# Mutating a minibinder against a tick PDZ domain-containing protein

The target was a PDZ domain-containing protein from Ixodidae.

Target sequence: MDGRMRVTVRRTKPVLGIAIEGGNNTSQQLPRIISIHDSGAASEAGGLQTGHVILEVQGVSTRRMSHGHVAKMIADAYYGSPGGVSLLVGQGPARPRRQSVMIVDD

Starting binder sequence: MSMLEIAKRYYRARARPNADARRFFEENGVSEAAFRAFMRELRRDVARYDRFVRDVREALRREGLPELRPATPIR

A model of the two together, with the target as the first chain:
């Protein structure tokens, strides 16, 4: 199917290691992965890439989720069980908007 | 001034050229550690975090500054 794939990141490490932008309350309505930390569980599991749009978290569509809701749901799923978090991802826009300032970035 | 208001000022200041985080924390009497702890707790409250994001974005728009895209590290 059209570039979508389901990735499960099991809780093998204390750090999930992704950063996301977007959500229904922003101009980037579908959340998008903007970084993957080399030492986190997401990098170890493989399959996720920066630029991926997150279409589902734990089988629930992200279409109606605010930024805060998506962020919390992913964190709660990852830290809530050894099974970790399941994400359905797809290809996103190739280019971010110009002159963006992120609220939280390491 | 509340930590919430300091955080709003931080992101508005960061949108301008020559932003300096250490200078900002020093001038506002806030340790970086306390700021980071506050932001972690803020992000755990979805409604409060979404309101914070909205308030900062509106302030930037009113000031003619670049659009802020919220980004959250999930650790």
């Amino acid at each position: 199917m059209d570039g979508r794939m389901r990735v499960t990141v099991r809780r093998t490490k204390p750090v999930l290691g992704i950063a996301i932008e977007g959500g229904n309350n922003t101009s980037q309505q579908l959340p998008r992965i903007i970084s993957i930390h080399d030492s986190g569980a997401a990098s170890e599991a493989g399959g996720l890439q920066t630029g991926h749009v997150i279409l589902e978290v734990q089988g629930v569509s992200t279409r109606r989720m605010s930024h805060g809701h998506v962020a919390k749901m992913i964190a709660d799923a990852y830290y809530g069980s050894p099974g970790g978090v399941s994400l359905l991802v797809g290809q996103g826009p190739a280019r971010p908007r110009r002159q963006s300032v992120m609220i939280v970035d390491d | 001034m509340s930590m919430l208001e300091i955080a709003k000022r931080y992101y508005r200041a960061r949108a301008r050229p020559n932003a300096d985080a250490r200078r900002f924390f020093e001038e506002n009497g806030v340790s970086e550690a306390a700021f980071r702890a506050f932001m972690r707790e803020l992000r755990r409250d979805v409604a409060r975090y979404d309101r914070f994001v909205r308030d900062v974005r509106e302030a930037l728009r009113r000031e003619g500054l670049p659009e802020l895209r919220p980004a959250t590290p999930i650790r």

All structures and binding effects described here were computed predictions, not experimental measurements.

## p.Val46Glu, p.Arg61Glu and p.Pro70Val

In the binder's fourth helix, Val46 touched target Gly68, His69 and Lys72, while Arg61 made no lasting contact. Pro70, in the binder's strand, rested against target Thr26 and His67.

Predicted affinity rose, and this mutant became the parent, the design on which further mutations were made. Val70 added a backbone hydrogen bond with target Gly22 and contact with Ile103, while Glu46 hydrogen-bonded to the target's His69 backbone. Valine has the backbone NH that proline lacks, which may have helped, although the mutations were not tested separately.

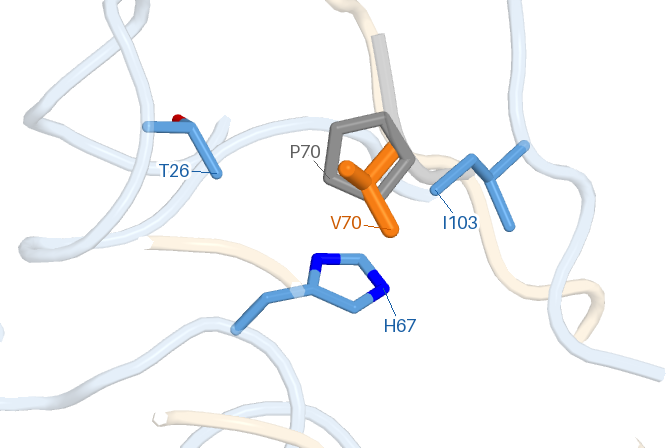
The p.Pro70Val site, with the old side chain gray, the new one orange, and target Thr26, His67 and Ile103 blue. Each close-up shows one of several predicted models, with close polar atoms joined by dashes; a bond that most other predictions lack is treated as absent in the text.

## p.Glu46Tyr and p.Ile74Val

Binder Glu46 lay against target Gly68 and His69. The binder's strand residue Ile74 sat among target Leu16, Ile18, Ile20, Ala71, Ile74 and Ala75.

The mutant ranked worse and was discarded. Tyr46 lost the hydrogen bond to target His69, and Val74 lost packing against target Ile18 and the backbone bond with Gly17. The shorter valine probably filled this hydrophobic pocket less well.

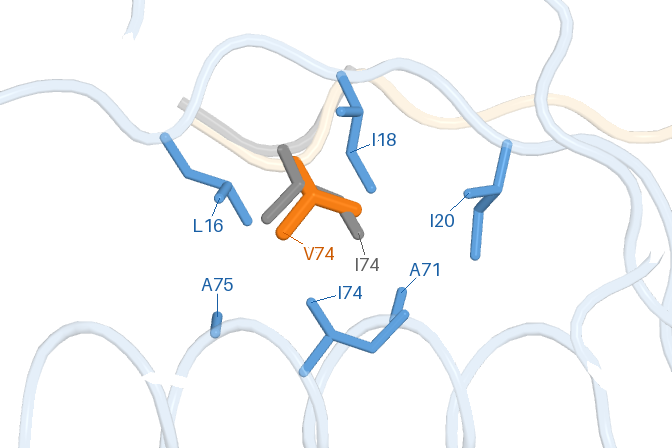
Binder p.Ile74Val among target Leu16, Ile18, Ile20, Ala71, Ile74 and Ala75.

## p.Asp50Asn and p.Val53Asn

From the fourth helix, binder Asp50 hydrogen-bonded with target Asn25, Ser66 and the Gly68 backbone, while Val53 touched target Asn25.

The modelled interface deteriorated sharply, and the parent was kept. The mutant could not be placed reliably on the target, so the contacts offered no explanation.

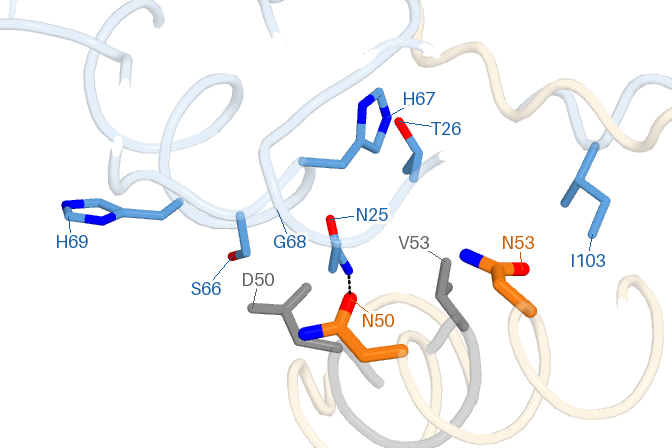
Binder p.Asp50Asn and p.Val53Asn near target Asn25, Ser66 and Gly68.

## p.Ala15Leu and p.Arg43His

Ala15, in the binder's first helix, touched target Val101. Arg43, in its third, formed salt bridges with target Asp105 and Asp106.

Predicted affinity fell steeply, and neither mutation was retained. No dependable binding geometry emerged. A mostly neutral histidine would be a poor partner for the aspartates, but crowding by leucine was also possible.

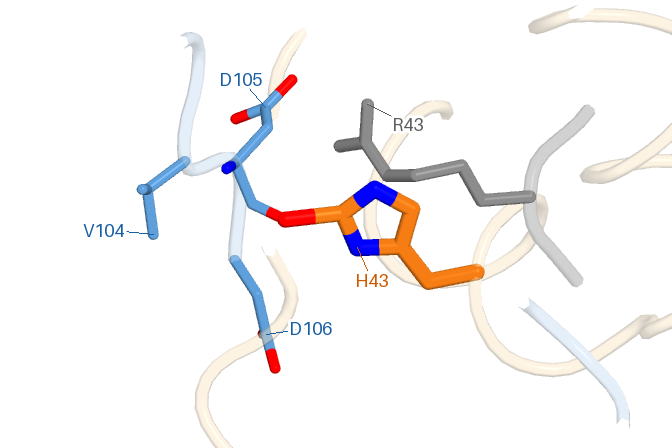
Binder p.Arg43His beside target Val104, Asp105 and Asp106.

## p.Tyr49Ile and p.Glu67Phe

Tyr49, in the binder's fourth helix, grazed target Ile103 and Asp105. In its strand, Glu67 hydrogen-bonded to target Ser27, paired with the Gln99 and Val101 backbone, and formed salt bridges with Arg95 and Arg98.

The pair was expected to hurt binding and was dropped. Ile49 had no persistent contact. Phe67 lay against target Ser27, Gln99 and Ser100, but this packing apparently did not repay the lost polar interactions.

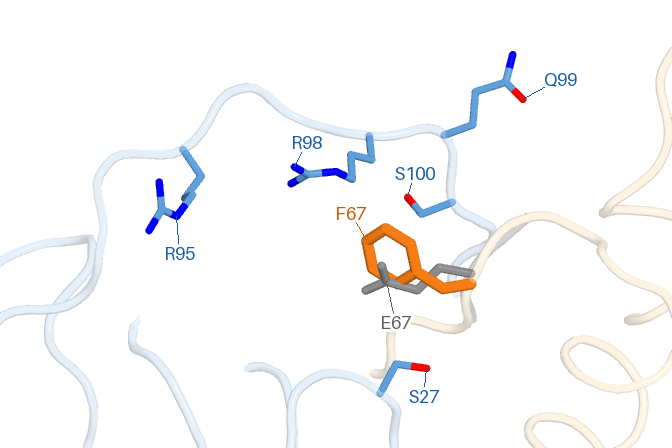
Binder p.Glu67Phe with target Ser27, Arg95, Arg98, Gln99 and Ser100.

## p.Leu68Asp and p.Arg69Thr

In the binder's strand, Leu68 rested on target Val101 and Ile103. Arg69 paired with the backbone of those residues, touched target Ser100 and Met102, and formed a salt bridge with Glu21.

This mutant ranked far worse, leaving the parent unchanged. Asp68 made only glancing contacts. Thr69 hydrogen-bonded to target Glu21, and its backbone pairing shifted to Met102. Lost hydrophobic packing and charge pairing may together have disturbed the alignment of the strands.

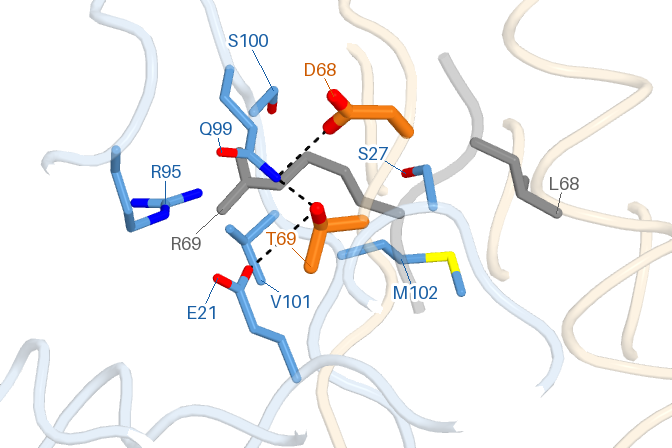
Binder p.Leu68Asp and p.Arg69Thr near target Glu21, Gln99, Val101 and Met102.

## p.Arg43Lys and p.Arg57Leu

Binder Arg43 formed salt bridges with target Asp105 and Asp106. Arg57, in the fourth helix, hydrogen-bonded to the target's Asn25 backbone and touched Thr26.

A large fall in predicted affinity ruled the mutant out. Lys43 hydrogen-bonded to the target's Val104 backbone but formed no salt bridge, while Leu57 kept only the Thr26 contact. Arginine's reach and hydrogen-bonding guanidinium group may have mattered at either site.

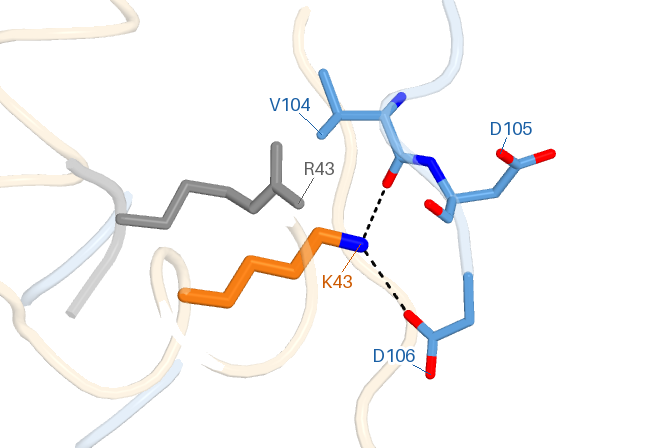
Binder p.Arg43Lys beside target Val104, Asp105 and Asp106.

## p.Asp50Glu and p.Ala71Ile

Binder Asp50 hydrogen-bonded with target Asn25, Ser66 and Gly68. The binder's strand residue Ala71 touched target Glu21 and paired with the backbone of Ile103 and Asp105.

The modelled interface improved, making this mutant the parent. Ile71 kept alanine's contacts and also reached target Ile34 and Met102. Glu50 lay against target Asn25 and Ser66 but lost the hydrogen bonds to Ser66 and Gly68. The added hydrophobic packing seemed the likelier benefit, though it was not isolated.

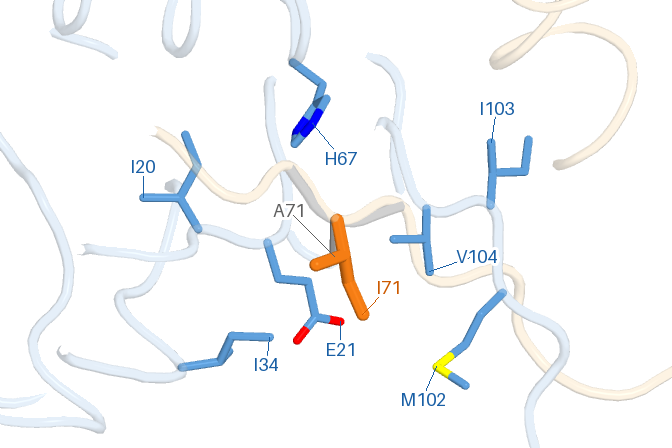
Binder p.Ala71Ile among target Glu21, Ile34 and Met102.

## p.Thr72Val

Thr72, in the binder's strand, hydrogen-bonded to target His67, paired with the Ile20 backbone, and touched target Ala71 and Asp105.

Predicted affinity fell sharply, so threonine stayed. Val72 preserved the contacts with target Ile20 and Ala71 but lost those with His67 and Asp105. Because valine has nearly the same shape, with a methyl replacing the hydroxyl, this single mutation pointed to the hydroxyl as important.

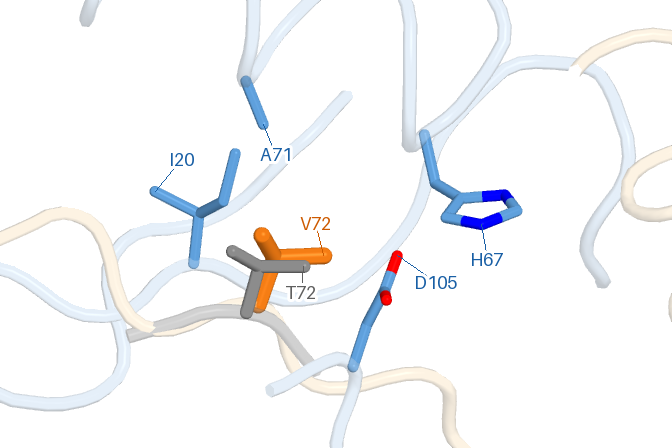
Binder p.Thr72Val with target Ile20, His67, Ala71 and Asp105.

## p.Ile71Ala and p.Thr72Ser

Binder Ile71 contacted target Glu21, Ile34 and Met102, while its neighbour Thr72 engaged target Ile20, His67, Ala71 and Asp105.

The mutant ranked far worse and was set aside. The alanine no longer reached target Ile34 or Met102. Ser72 hydrogen-bonded to target His67 and Asp105 but lost contact with target Ala71. A hydroxyl was apparently insufficient when both positions gave up nonpolar packing.

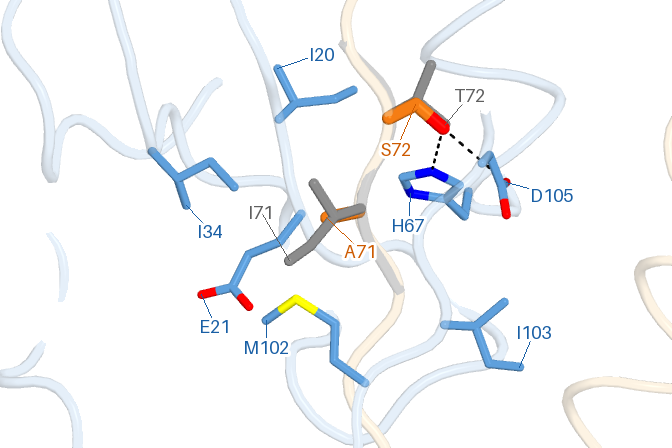
Binder p.Ile71Ala and p.Thr72Ser near target Ile34, His67, Met102 and Asp105.

## p.Glu67Met, p.Leu68Gln and p.Arg75Lys

Binder Glu67 engaged target Ser27, Arg98 and Val101, and Leu68 touched target Val101 and Ile103. The binder's terminal Arg75 used its backbone to hydrogen-bond with target Leu16 and Tyr79.

Together the mutations were expected to hurt binding badly, and the parent stood. The mutant's placement was uncertain. Losing the charge at position 67 or the hydrophobic side chain at 68 was a plausible but unconfirmed cause.

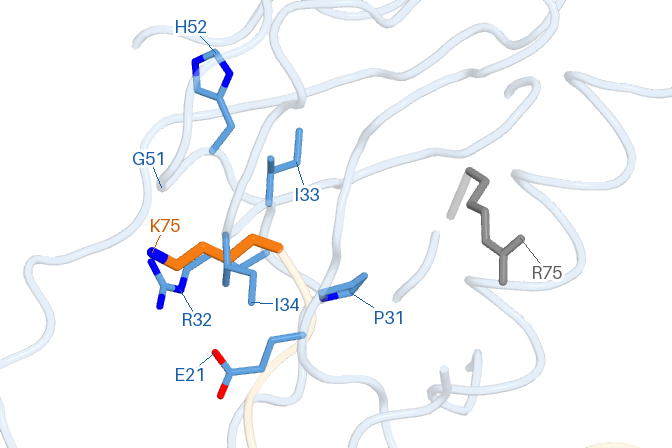
Binder p.Arg75Lys, with the mutant overlaid on the parent's pose, and target Glu21, Pro31, Arg32, Ile33 and Ile34.

## p.Leu4Ala and p.Arg14Gln

Both positions lay in the binder's first helix, where Leu4 had no regular target contact and Arg14 brushed target Val101.

The mutant ranked better and became the parent. Ala4 likewise made no regular contact, and Gln14 still only brushed Val101, so the contacts did not explain the gain.

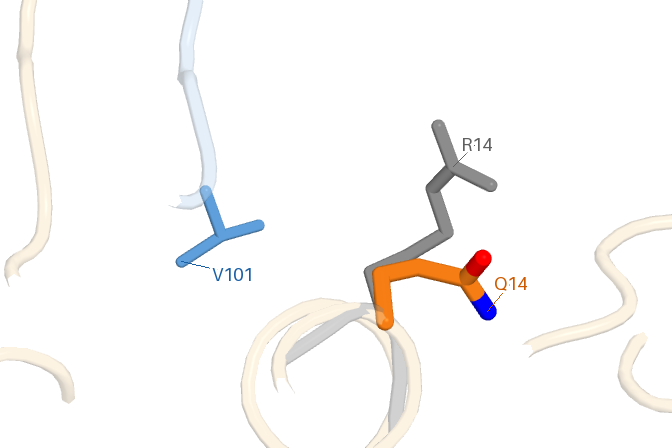
Binder p.Arg14Gln near target Val101.

## p.Arg57Glu and p.Glu67Asp

Binder Arg57 hydrogen-bonded to the target's Asn25 backbone and touched Thr26 and Ser27. Binder Glu67 bonded with target Ser27 and Val101, close to the like-charged Glu21.

The modelled interface deteriorated severely, and both mutations were rejected. With no trustworthy geometry, the effects of reversing one charge and shortening the other side chain could not be distinguished.

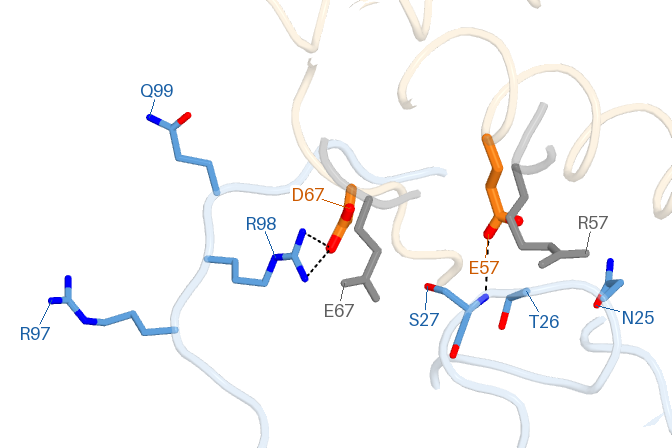
Binder p.Arg57Glu and p.Glu67Asp near target Asn25, Thr26, Ser27 and Arg98.

## p.Arg48Ala

Arg48, in the binder's fourth helix, had no sustained contact with the target.

Predicted affinity was essentially unchanged, and the parent was retained. Ala48 had no sustained contact either, consistent with a position outside the interface.

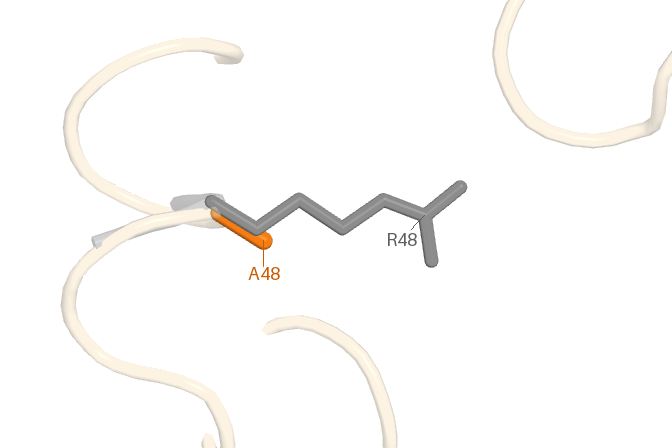
Binder p.Arg48Ala, with no target residue close enough to draw.

## p.Arg54Asn and p.Ile71Glu

Arg54, in the binder's fourth helix, touched target Asn25, while Ile71 lay against target Glu21, Ile34 and Met102.

This mutant ranked far worse and was not carried forward. Its position on the target was unresolved, but a carboxylate would probably be unwelcome beside Glu21 and hydrophobic side chains. The loss of Arg54 may also have contributed.

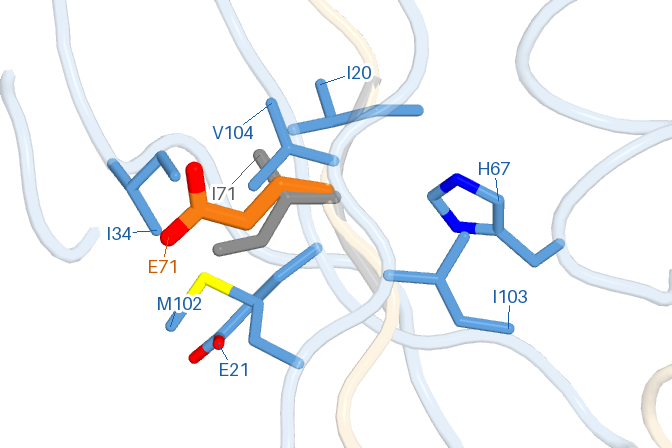
Binder p.Ile71Glu among target Glu21, Ile34 and Met102.

## p.Arg43Phe and p.Arg69Tyr

Binder Arg43 formed a salt bridge with target Asp105. Binder Arg69 formed one with target Glu21 and ran alongside Ser100 to Ile103.

Predicted affinity fell greatly, so the parent remained. No reliable complex was obtained. Neither aromatic residue could supply a positive charge, which suggested lost salt bridges as a cause.

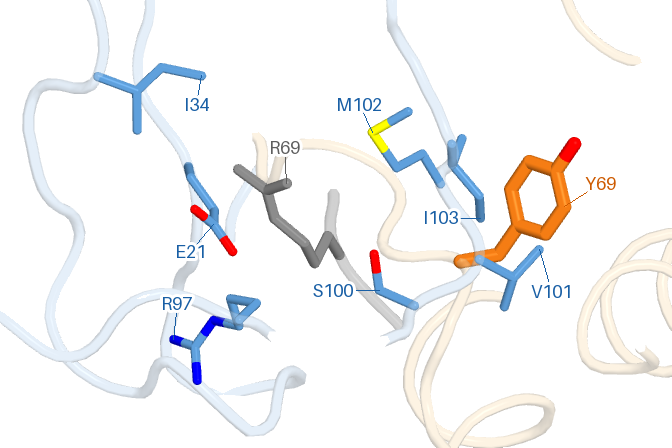
Binder p.Arg69Tyr, with the mutant overlaid on the parent's pose, and target Glu21, Ser100, Val101 and Met102.

## p.Pro73His

Pro73, in the binder's strand, made only light contact with target Ile18, Ala19, Val104 and Asp105.

The mutation was expected to help binding and was kept. His73 rested against target Ala19 and Asp106 and formed a backbone hydrogen bond with Asp105. Replacing proline probably allowed fuller strand pairing, with the imidazole ring adding packing.

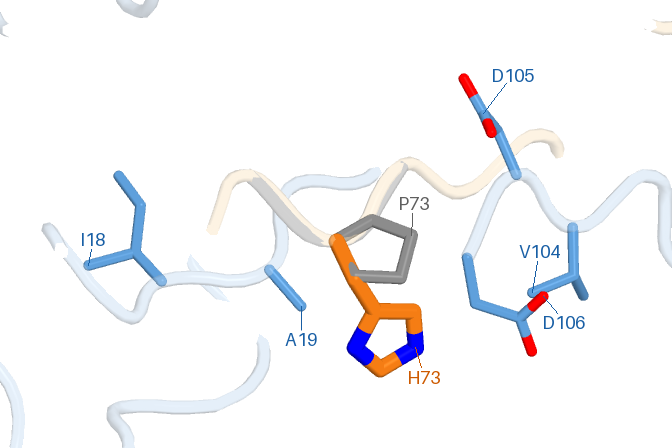
Binder p.Pro73His with target Ile18, Ala19, Val104, Asp105 and Asp106.

## The resulting design

The p.Pro73His mutant was the best overall, ranking far better than the starting binder, with a confidently predicted interface. It also carried p.Leu4Ala, p.Arg14Gln, p.Val46Glu, p.Asp50Glu, p.Arg61Glu, p.Pro70Val and p.Ala71Ile.

Final binder sequence: MSMAEIAKRYYRAQARPNADARRFFEENGVSEAAFRAFMRELRRDEARYERFVRDVREALEREGLPELRVITHIR

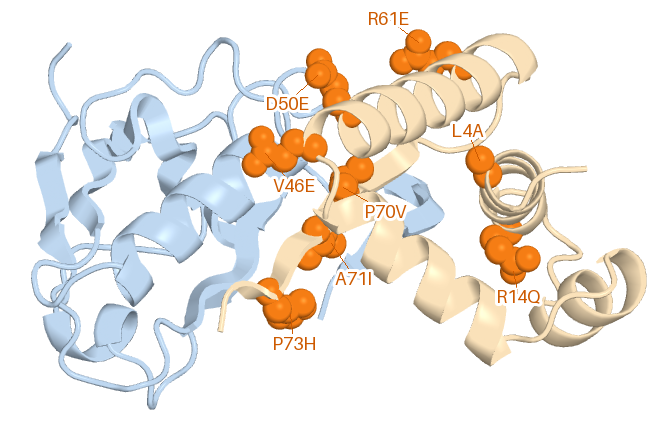
The final complex, with the target pale blue, the binder pale orange, and side chains that differ from the start as orange spheres.

## What this target wants from a binder

The predictions favored a binder strand, residues 67 to 74, whose backbone paired with both the target's Gly17 to Gly22 segment and its Val101 to Asp105 segment. Designs with valine at 70 and histidine at 73 were preferred to their proline-containing parents. Hydrophobic side chains suited binder positions 68 (leucine against target Val101 and Ile103), 71 (isoleucine against target Ile34 and Met102) and 74 (isoleucine in the pocket around target Ile18 and Ile20).

The clearest polar preference was threonine at 72, hydrogen-bonded to target His67. Better-ranked designs also kept Arg43 opposite target Asp105, Arg69 opposite target Glu21, and Glu67 near target Ser27, Arg95 and Arg98, while binder Glu50, Val53 and Arg57 covered the target's Asn25 loop.

The predictions argued against removing the hydroxyl at binder position 72. Less certainly, because these mutations came in combinations, they also disfavored shrinking the side chains at 71 or 74, placing polar or acidic residues at 68 or 71, and replacing Arg43, Arg57, Glu67 or Arg69.